# A two-helix minibinder against a Pseudomonas immunity protein

The target is an NTF2 fold immunity protein from Pseudomonas, possibly a single domain of it, and the binder has 66 residues. Every structure and effect here comes from structure prediction, with no binding measured.

Target: MKTETSKQVLIDFLTRMHHWEDAFYHKQEELDENGEDDSETVKEYKKQLEAIFEEFTINDSKNSERIIDMGCTFPTTYNPNDKIIPVEINDNEAVYLVEQSTGFKSTFRFTLTKSKETWFILKKERLTHNTTWARSTI

Starting design: QDVAEAIKYFRRAIDQYLKRKQRFQKMKDDGDSDISDEDLEKLRHFFRRFEEYKDAFEDELRRLQR

Structure prediction before any mutation:
């Protein structure tokens, strides 16, 4: 029996997204430098992103916004080595903070929910300067 | 120096927005047809993503002012 904890699911998601973001960013930079069209690359990476979101996120139109706008930056938004702080963990819900060490140095809050014995990301939020949480694109 | 790094990161974060805006401008200049409902939806998502990056950038700048 393979049962992943909610924390391991989050780490796996951060890892997969880190590599996807890094690869897509650098591939797009390469194409731009060569003056080449990116349409085939966008199709390929969209399929990869759809697979990641199907595996790790709740199937909800609000969670698919990243697939519509696949924009990436460097350093990547996600890094599995960033500090992960548990906030609340129970049988059906798990909440973690992720503190970006690079980029905008944001604090993200991930809420995971259990569905059919598997943990999925329900939503992501970003801590604002007003100490409130704003919905953030996954 | 830290502010300069934040500005560079922000520019990289919005580069795809800027390229998409440039493509829309070219379509307009070439006399292409009206923007479809699907294109409007993509622009709406894109604009929200840009606002999110702007908010995160401004929050970083606030932290750096110390």

Both binder helices lie against the target. The binder's Tyr9, Phe10, Ala13, Tyr53, Ala56 and Phe57 gather around the target's exposed Phe104. Farther along, the binder's Lys19, Arg20, Arg23 and Arg48 form salt bridges with the target's Asp32, Asp69, Asp38 and Glu65, respectively.

Each mutant is built from and compared with the reference, the best design so far. Mutations are always in the binder and come in pairs, so their individual effects remain inferences.

## The two helices and the target's loops

Glu52Thr/Arg62Tyr changes two polar residues of helix 2. Glu52 hydrogen-bonds to the target's Ser136 and Thr137, and Arg62 to its His129. The mutant is predicted to impair binding severely. The model cannot place it reliably, perhaps because threonine is too short to replace glutamate's bonds.

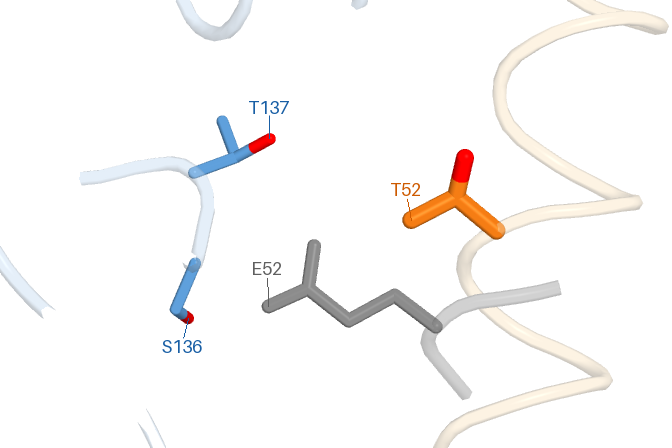
Glu52Thr beside the target's Ser136 and Thr137, with the old side chain gray, the new one orange and target residues blue. In every panel, a dashed line is a polar contact in that particular model; only those that persist from model to model count as bonds in the text.

In helix 1, Tyr9Leu/Arg23Ala replaces a ring lying against the target's Thr73 to Pro75, Gly103 and Phe104, and an arginine paired with its Asp38. Predicted binding falls sharply. No dependable pose emerges; leucine lacks tyrosine's hydroxyl and alanine has no charge, and either loss could matter.

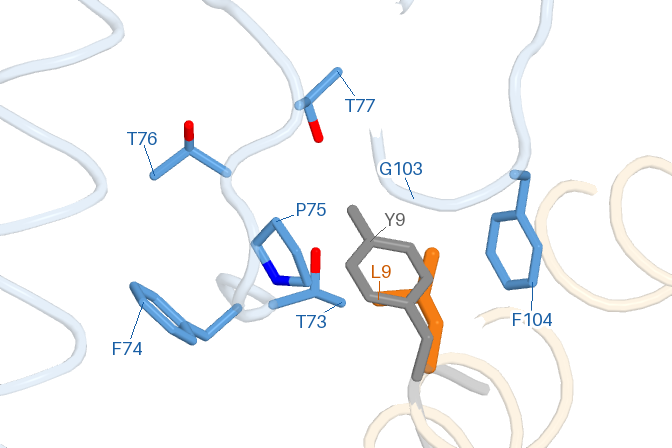
Tyr9Leu among the target's Thr73, Phe74, Pro75 and Phe104.

Ala6Leu/Tyr17Trp alters two helix 1 residues that have no steady target contact. This pair is predicted to improve binding and becomes the reference. Leu6 reaches the target's Phe104, plausibly covering more of its hydrophobic ring, and the binder's Tyr9 gains a hydrogen bond to the target's Thr73. Trp17 has no steady contact, though an indirect contribution is possible.

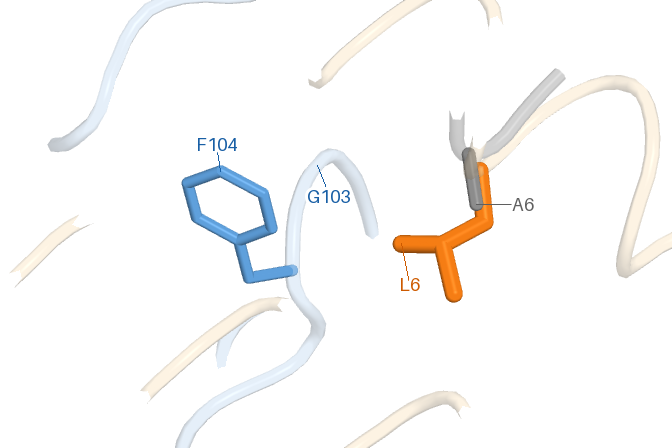
Ala6Leu near the target's Gly103 and Phe104.

Phe57Trp/Glu60Ser changes two helix 2 residues resting against the target's Phe104. The model predicts much weaker binding. Both replacements still touch Phe104, and Ser60 bonds to its backbone, so lost contact is no explanation. Tryptophan may fit the cluster less well than phenylalanine.

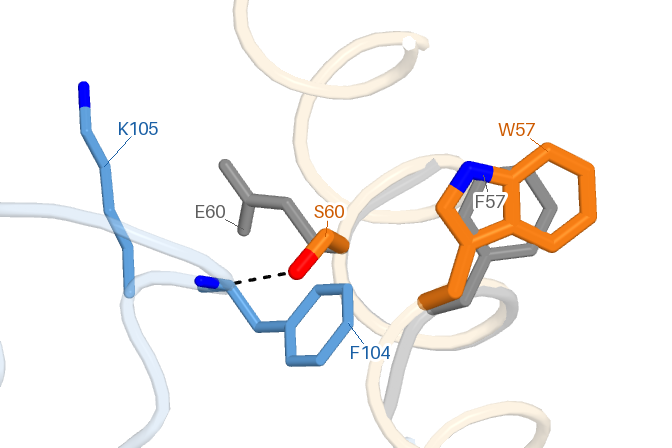
Phe57Trp and Glu60Ser by the target's Phe104 and Lys105.

Phe46Leu/Asp55Ser involves helix 2 residues that only graze the target's Asp69 and Arg126, respectively. Binding is predicted to improve, and both mutations join the reference. The new side chains remain just as marginal. An unfavorable approach of the binder's Arg63 to the target's Lys105 disappears, but the contacts otherwise leave the gain unexplained.

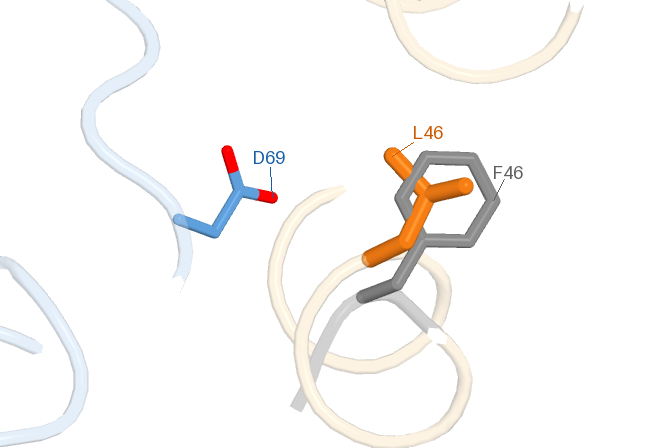
Phe46Leu next to the target's Asp69.

## Along the face of helix 2

Arg48Gly/Ala56Gly removes an arginine that now bonds to the backbone of the target's Arg135, and a methyl group touching its Phe104 and Arg126. A large loss of binding is predicted. The complex has no trustworthy pose, possibly because glycines both remove contacts and loosen the helix.

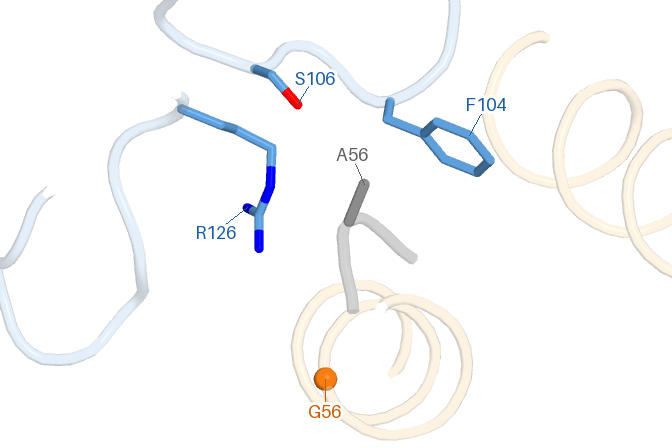
Ala56Gly, laid onto the earlier design's pose, with the target's Phe104, Ser106 and Arg126.

His45Val/Ala56Ser changes the same alanine, along with a histidine lying against the target's Glu65 and Ile68. The mutant is predicted to improve binding and takes over as the reference. Val45 keeps both neighbors, while Ser56 keeps alanine's contacts and adds a hydrogen bond to the target's Arg126. The binder's Arg44 and Arg49 also gain salt bridges to the target's Glu65 and Asp69. A small hydroxyl seems suited to this border between ring and charge, although valine may share the credit.

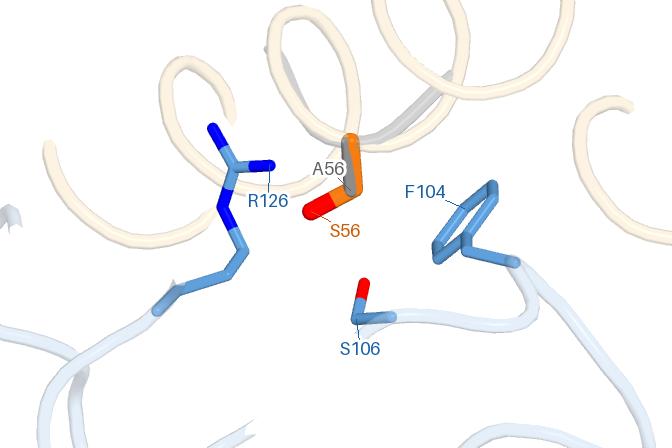
Ala56Ser with the target's Phe104, Ser106 and Arg126.

Tyr53Asp/Phe57Tyr alters two rings that meet the target's Phe104, with Tyr53 also reaching its Thr73. These mutations are predicted to impair binding heavily. Both residues still touch Phe104, but Asp53 loses Thr73. Putting a charge and a hydroxyl into a hydrophobic cluster probably carries a cost in shedding water.

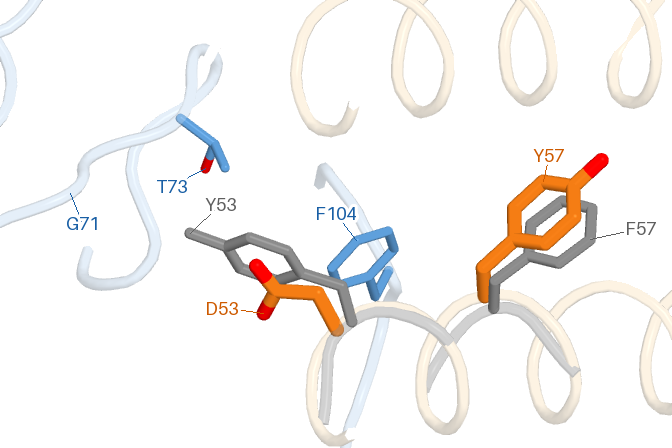
Tyr53Asp and Phe57Tyr near the target's Gly71, Thr73 and Phe104.

## The central cluster and its polar rim

Gln16Asn/Arg49His shortens a residue in each helix. Gln16 touches the target's Tyr25 and bonds to its Glu29; Arg49 bonds to its Asp69 and Gly71 but sits near its positive Arg66. Predicted binding is essentially unchanged, so the reference stays. Asn16 finds the backbone of the target's Cys72, and His49 bonds to its Asp69 and Thr137. New hydrogen bonds and relief from repulsion may offset the lost salt bridge.

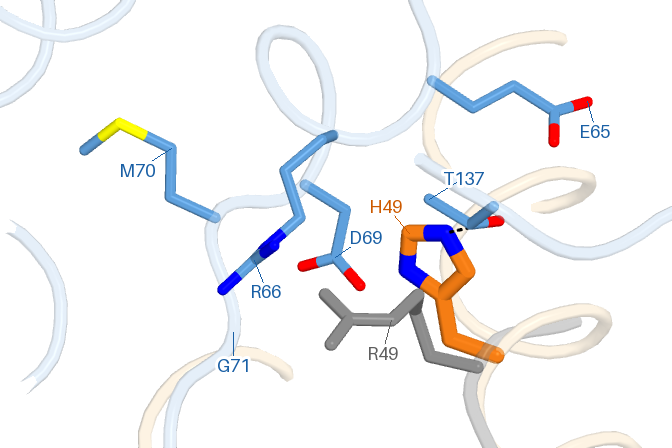
Arg49His among the target's Glu65, Arg66, Asp69 and Thr137.

Ala13Met/Arg23Glu enlarges a helix 1 residue that brushes the target's Thr73 and Phe104, and reverses the charge paired with its Asp38. The prediction is far weaker binding. Glu23 now faces a like charge, a likely penalty. Met13 presses against both neighbors, but may displace the binder's Tyr53, which loses the target's Thr73.

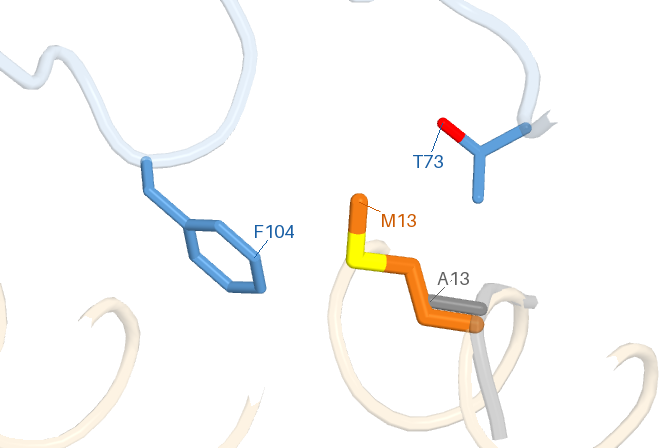
Ala13Met between the target's Thr73 and Phe104.

Arg44Asn/Arg62Tyr replaces helix 2 arginines bonded to the target's Glu65 and His129, respectively. The pair is predicted to impair binding. Asn44 has no steady partner, and Tyr62 touches His129 without a hydrogen bond, so lost polar pairings are the likely cause. Because a pose survives with Tyr62, suspicion for the earlier collapse shifts toward Glu52Thr.

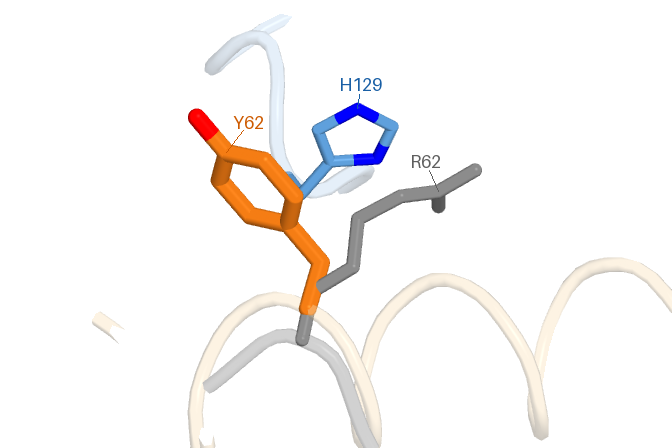
Arg62Tyr beside the target's His129.

Ala13Pro/Phe57His changes a residue in each helix beside the target's Phe104, the alanine in light contact and the phenylalanine in firm contact. Modelled binding drops steeply. No reliable arrangement is found; proline can disrupt helix 1, and histidine is a more polar partner for the ring.

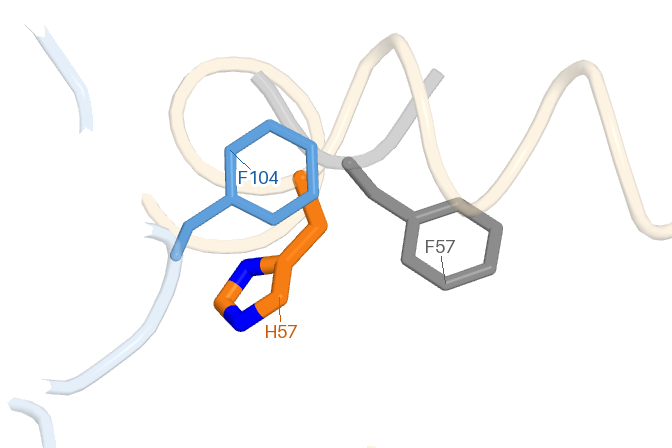
Phe57His next to the target's Phe104.

Glu52Tyr/Arg62His swaps out the helix 2 residues bonded to the target's Ser136 and Thr137 and to its His129. It is predicted to impair binding greatly. Again the binder cannot be placed with confidence. With threonine and tyrosine both faring badly at 52, the carboxylate may matter, though neither was tried alone.

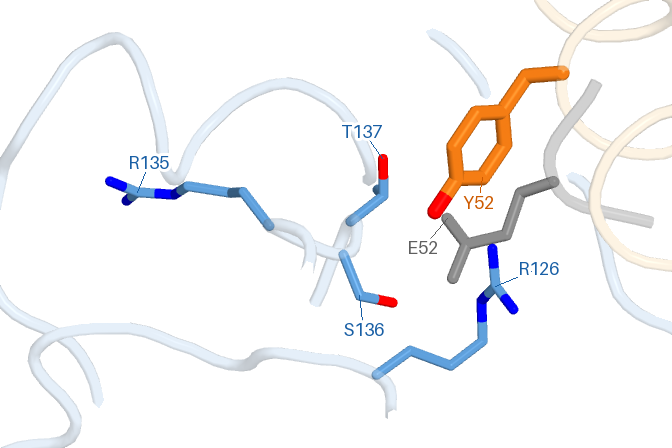
Glu52Tyr near the target's Arg126, Arg135, Ser136 and Thr137.

Tyr9Thr/Arg49His removes the ring bonded to the target's Thr73 and Pro75, and the arginine paired with its Asp69. The model predicts little difference in binding, and the reference is kept. Thr9 retains only the target's Gly103 and Phe104, while His49 again bonds to its Asp69 and Thr137. Despite its broad contact, Tyr9 appears replaceable, at least alongside His49.

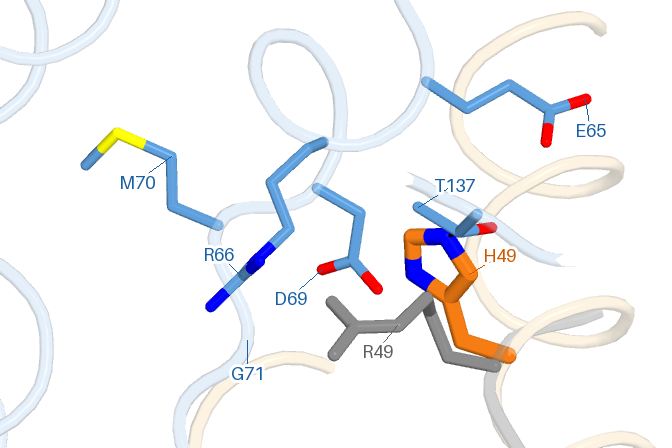
Arg49His with the target's Glu65, Asp69, Gly71 and Thr137.

## Around the target's Asp69 and Phe104

Val45Phe/Arg49Gln changes the valine against the target's Glu65 and Ile68 and the arginine at its Asp69. Binding is predicted to suffer badly. The pose becomes uncertain. Since histidine is tolerated at 49, the salt bridge alone is an unlikely explanation; phenylalanine may be too bulky at 45, or glutamine a poorer substitute.

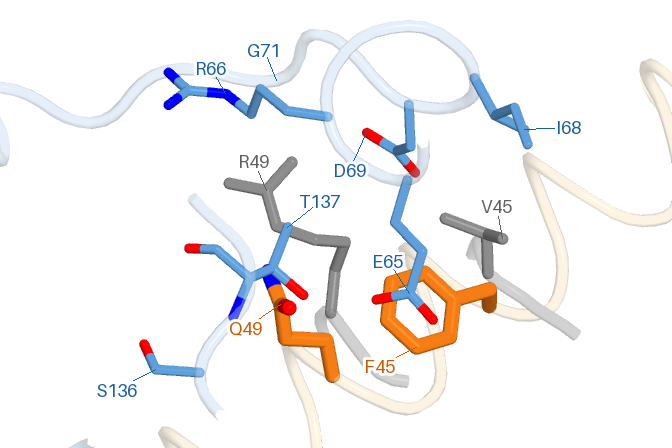
Val45Phe and Arg49Gln, laid onto the earlier design's pose, by the target's Glu65, Ile68 and Asp69.

Ala13Leu/Leu46Ser alters two light contacts, with the target's Thr73 and Phe104 and with its Asp69, respectively. The mutant is predicted to impair binding. Leu13 makes fuller contact and Ser46 bonds to Asp69, yet the binder's Tyr9 loses its bond to the target's Pro75. As with methionine, extra bulk at 13 may nudge neighbors out of place.

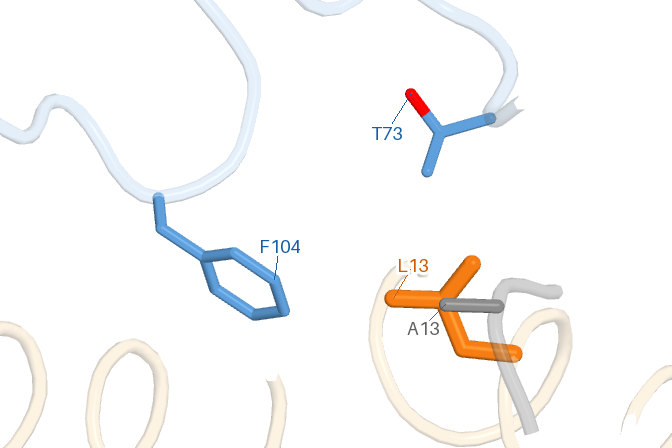
Ala13Leu against the target's Thr73 and Phe104.

Ser56Pro/Glu60Pro replaces helix 2 residues that both touch the target's Phe104, with Ser56 also bonded to its Arg126 and Glu60 touching its Lys105. A major loss of binding is predicted. No convincing complex forms, probably because prolines a turn apart break the helix's backbone hydrogen bonds.

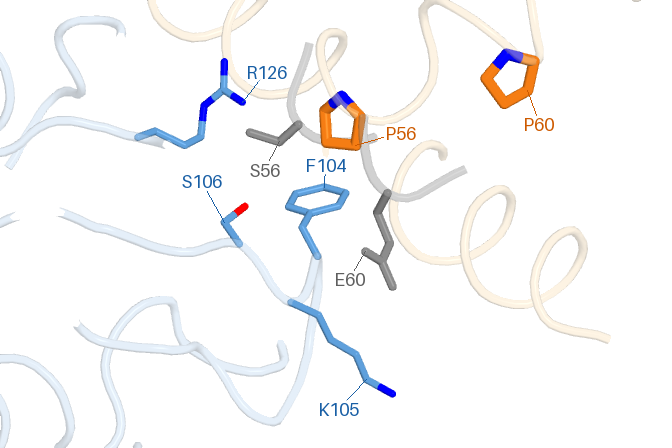
Ser56Pro and Glu60Pro by the target's Phe104, Lys105 and Arg126.

Glu41Leu/Leu46Asn changes helix 2 residues that rest against the target's Ile68 and skim its Asp69, respectively. Weaker binding is predicted. Leu41 keeps Ile68 and Asn46 bonds to Asp69, but the binder's Arg20 loses close contact with that aspartate, as it does with Ser46. A polar residue at 46 may compete with Arg20 or support the helices less well.

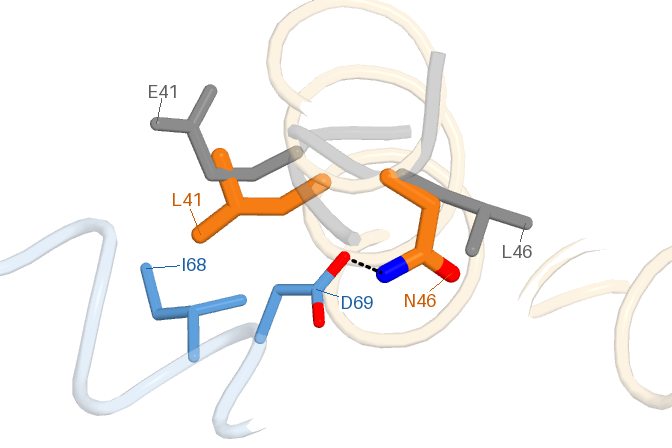
Glu41Leu and Leu46Asn beside the target's Ile68 and Asp69.

Tyr9Leu/Arg23Glu revisits the ring along the target's Thr73 to Pro75 and the salt bridge to its Asp38. It is predicted to impair binding severely. Leu9 keeps only the target's Gly103 and Phe104, and Glu23 has no steady partner. Thr9 makes the same reduced contacts in a mutant with no net predicted loss, so Arg23 is the likelier cause.

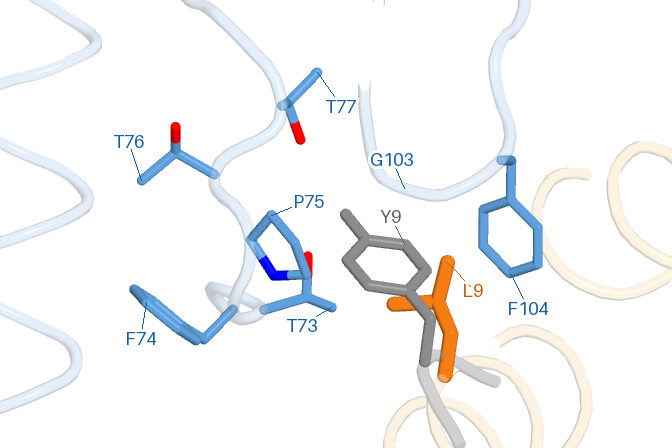
Tyr9Leu with the target's Thr73, Pro75, Gly103 and Phe104.

## What the target wants

The best design carries Ala6Leu/Tyr17Trp, Phe46Leu/Asp55Ser and His45Val/Ala56Ser. It has a confidently modelled interface and is predicted to bind far better than the starting design.

Best design: QDVAELIKYFRRAIDQWLKRKQRFQKMKDDGDSDISDEDLEKLRVLFRRFEEYKSSFEDELRRLQR

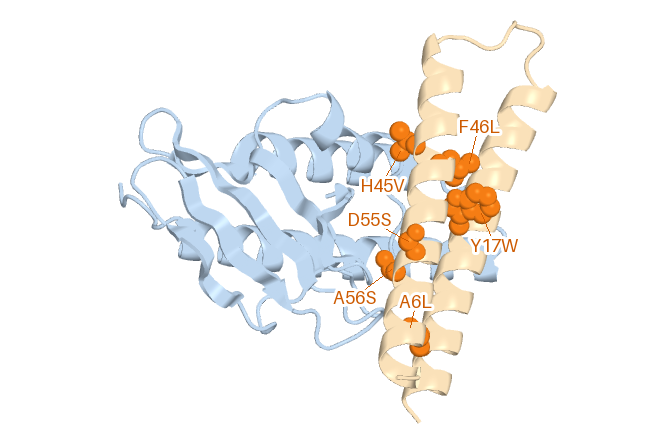
The whole final complex, with the target pale blue, the binder pale orange and side chains that differ from the start as orange spheres.

The predictions favor a hydrophobic cluster around the target's Phe104, built from the binder's Leu6, Phe10, Tyr53 and Phe57. Tyr9 extends it but seems less essential. Small residues suit the cluster's edges: alanine at binder position 13, and serine at 56, where it can bond to the target's Arg126.

Around this center, the predictions favor the binder's Arg23 and Arg44 opposite the target's Asp38 and Glu65, Glu52 at the target's Ser136 and Thr137, and Arg62 at its His129. Binder position 49 accepts arginine or histidine, while valine at 45 and leucine at 46 appear suitable.

With the caution that mutations came in pairs, the predictions argue against glycine or proline within the binder's helices, extra bulk at 13 or 45, polar residues at 46, a charge at 53, and replacing Arg23, Glu52 or Phe57. An added contact seems worthwhile only when the surrounding ones stay in place.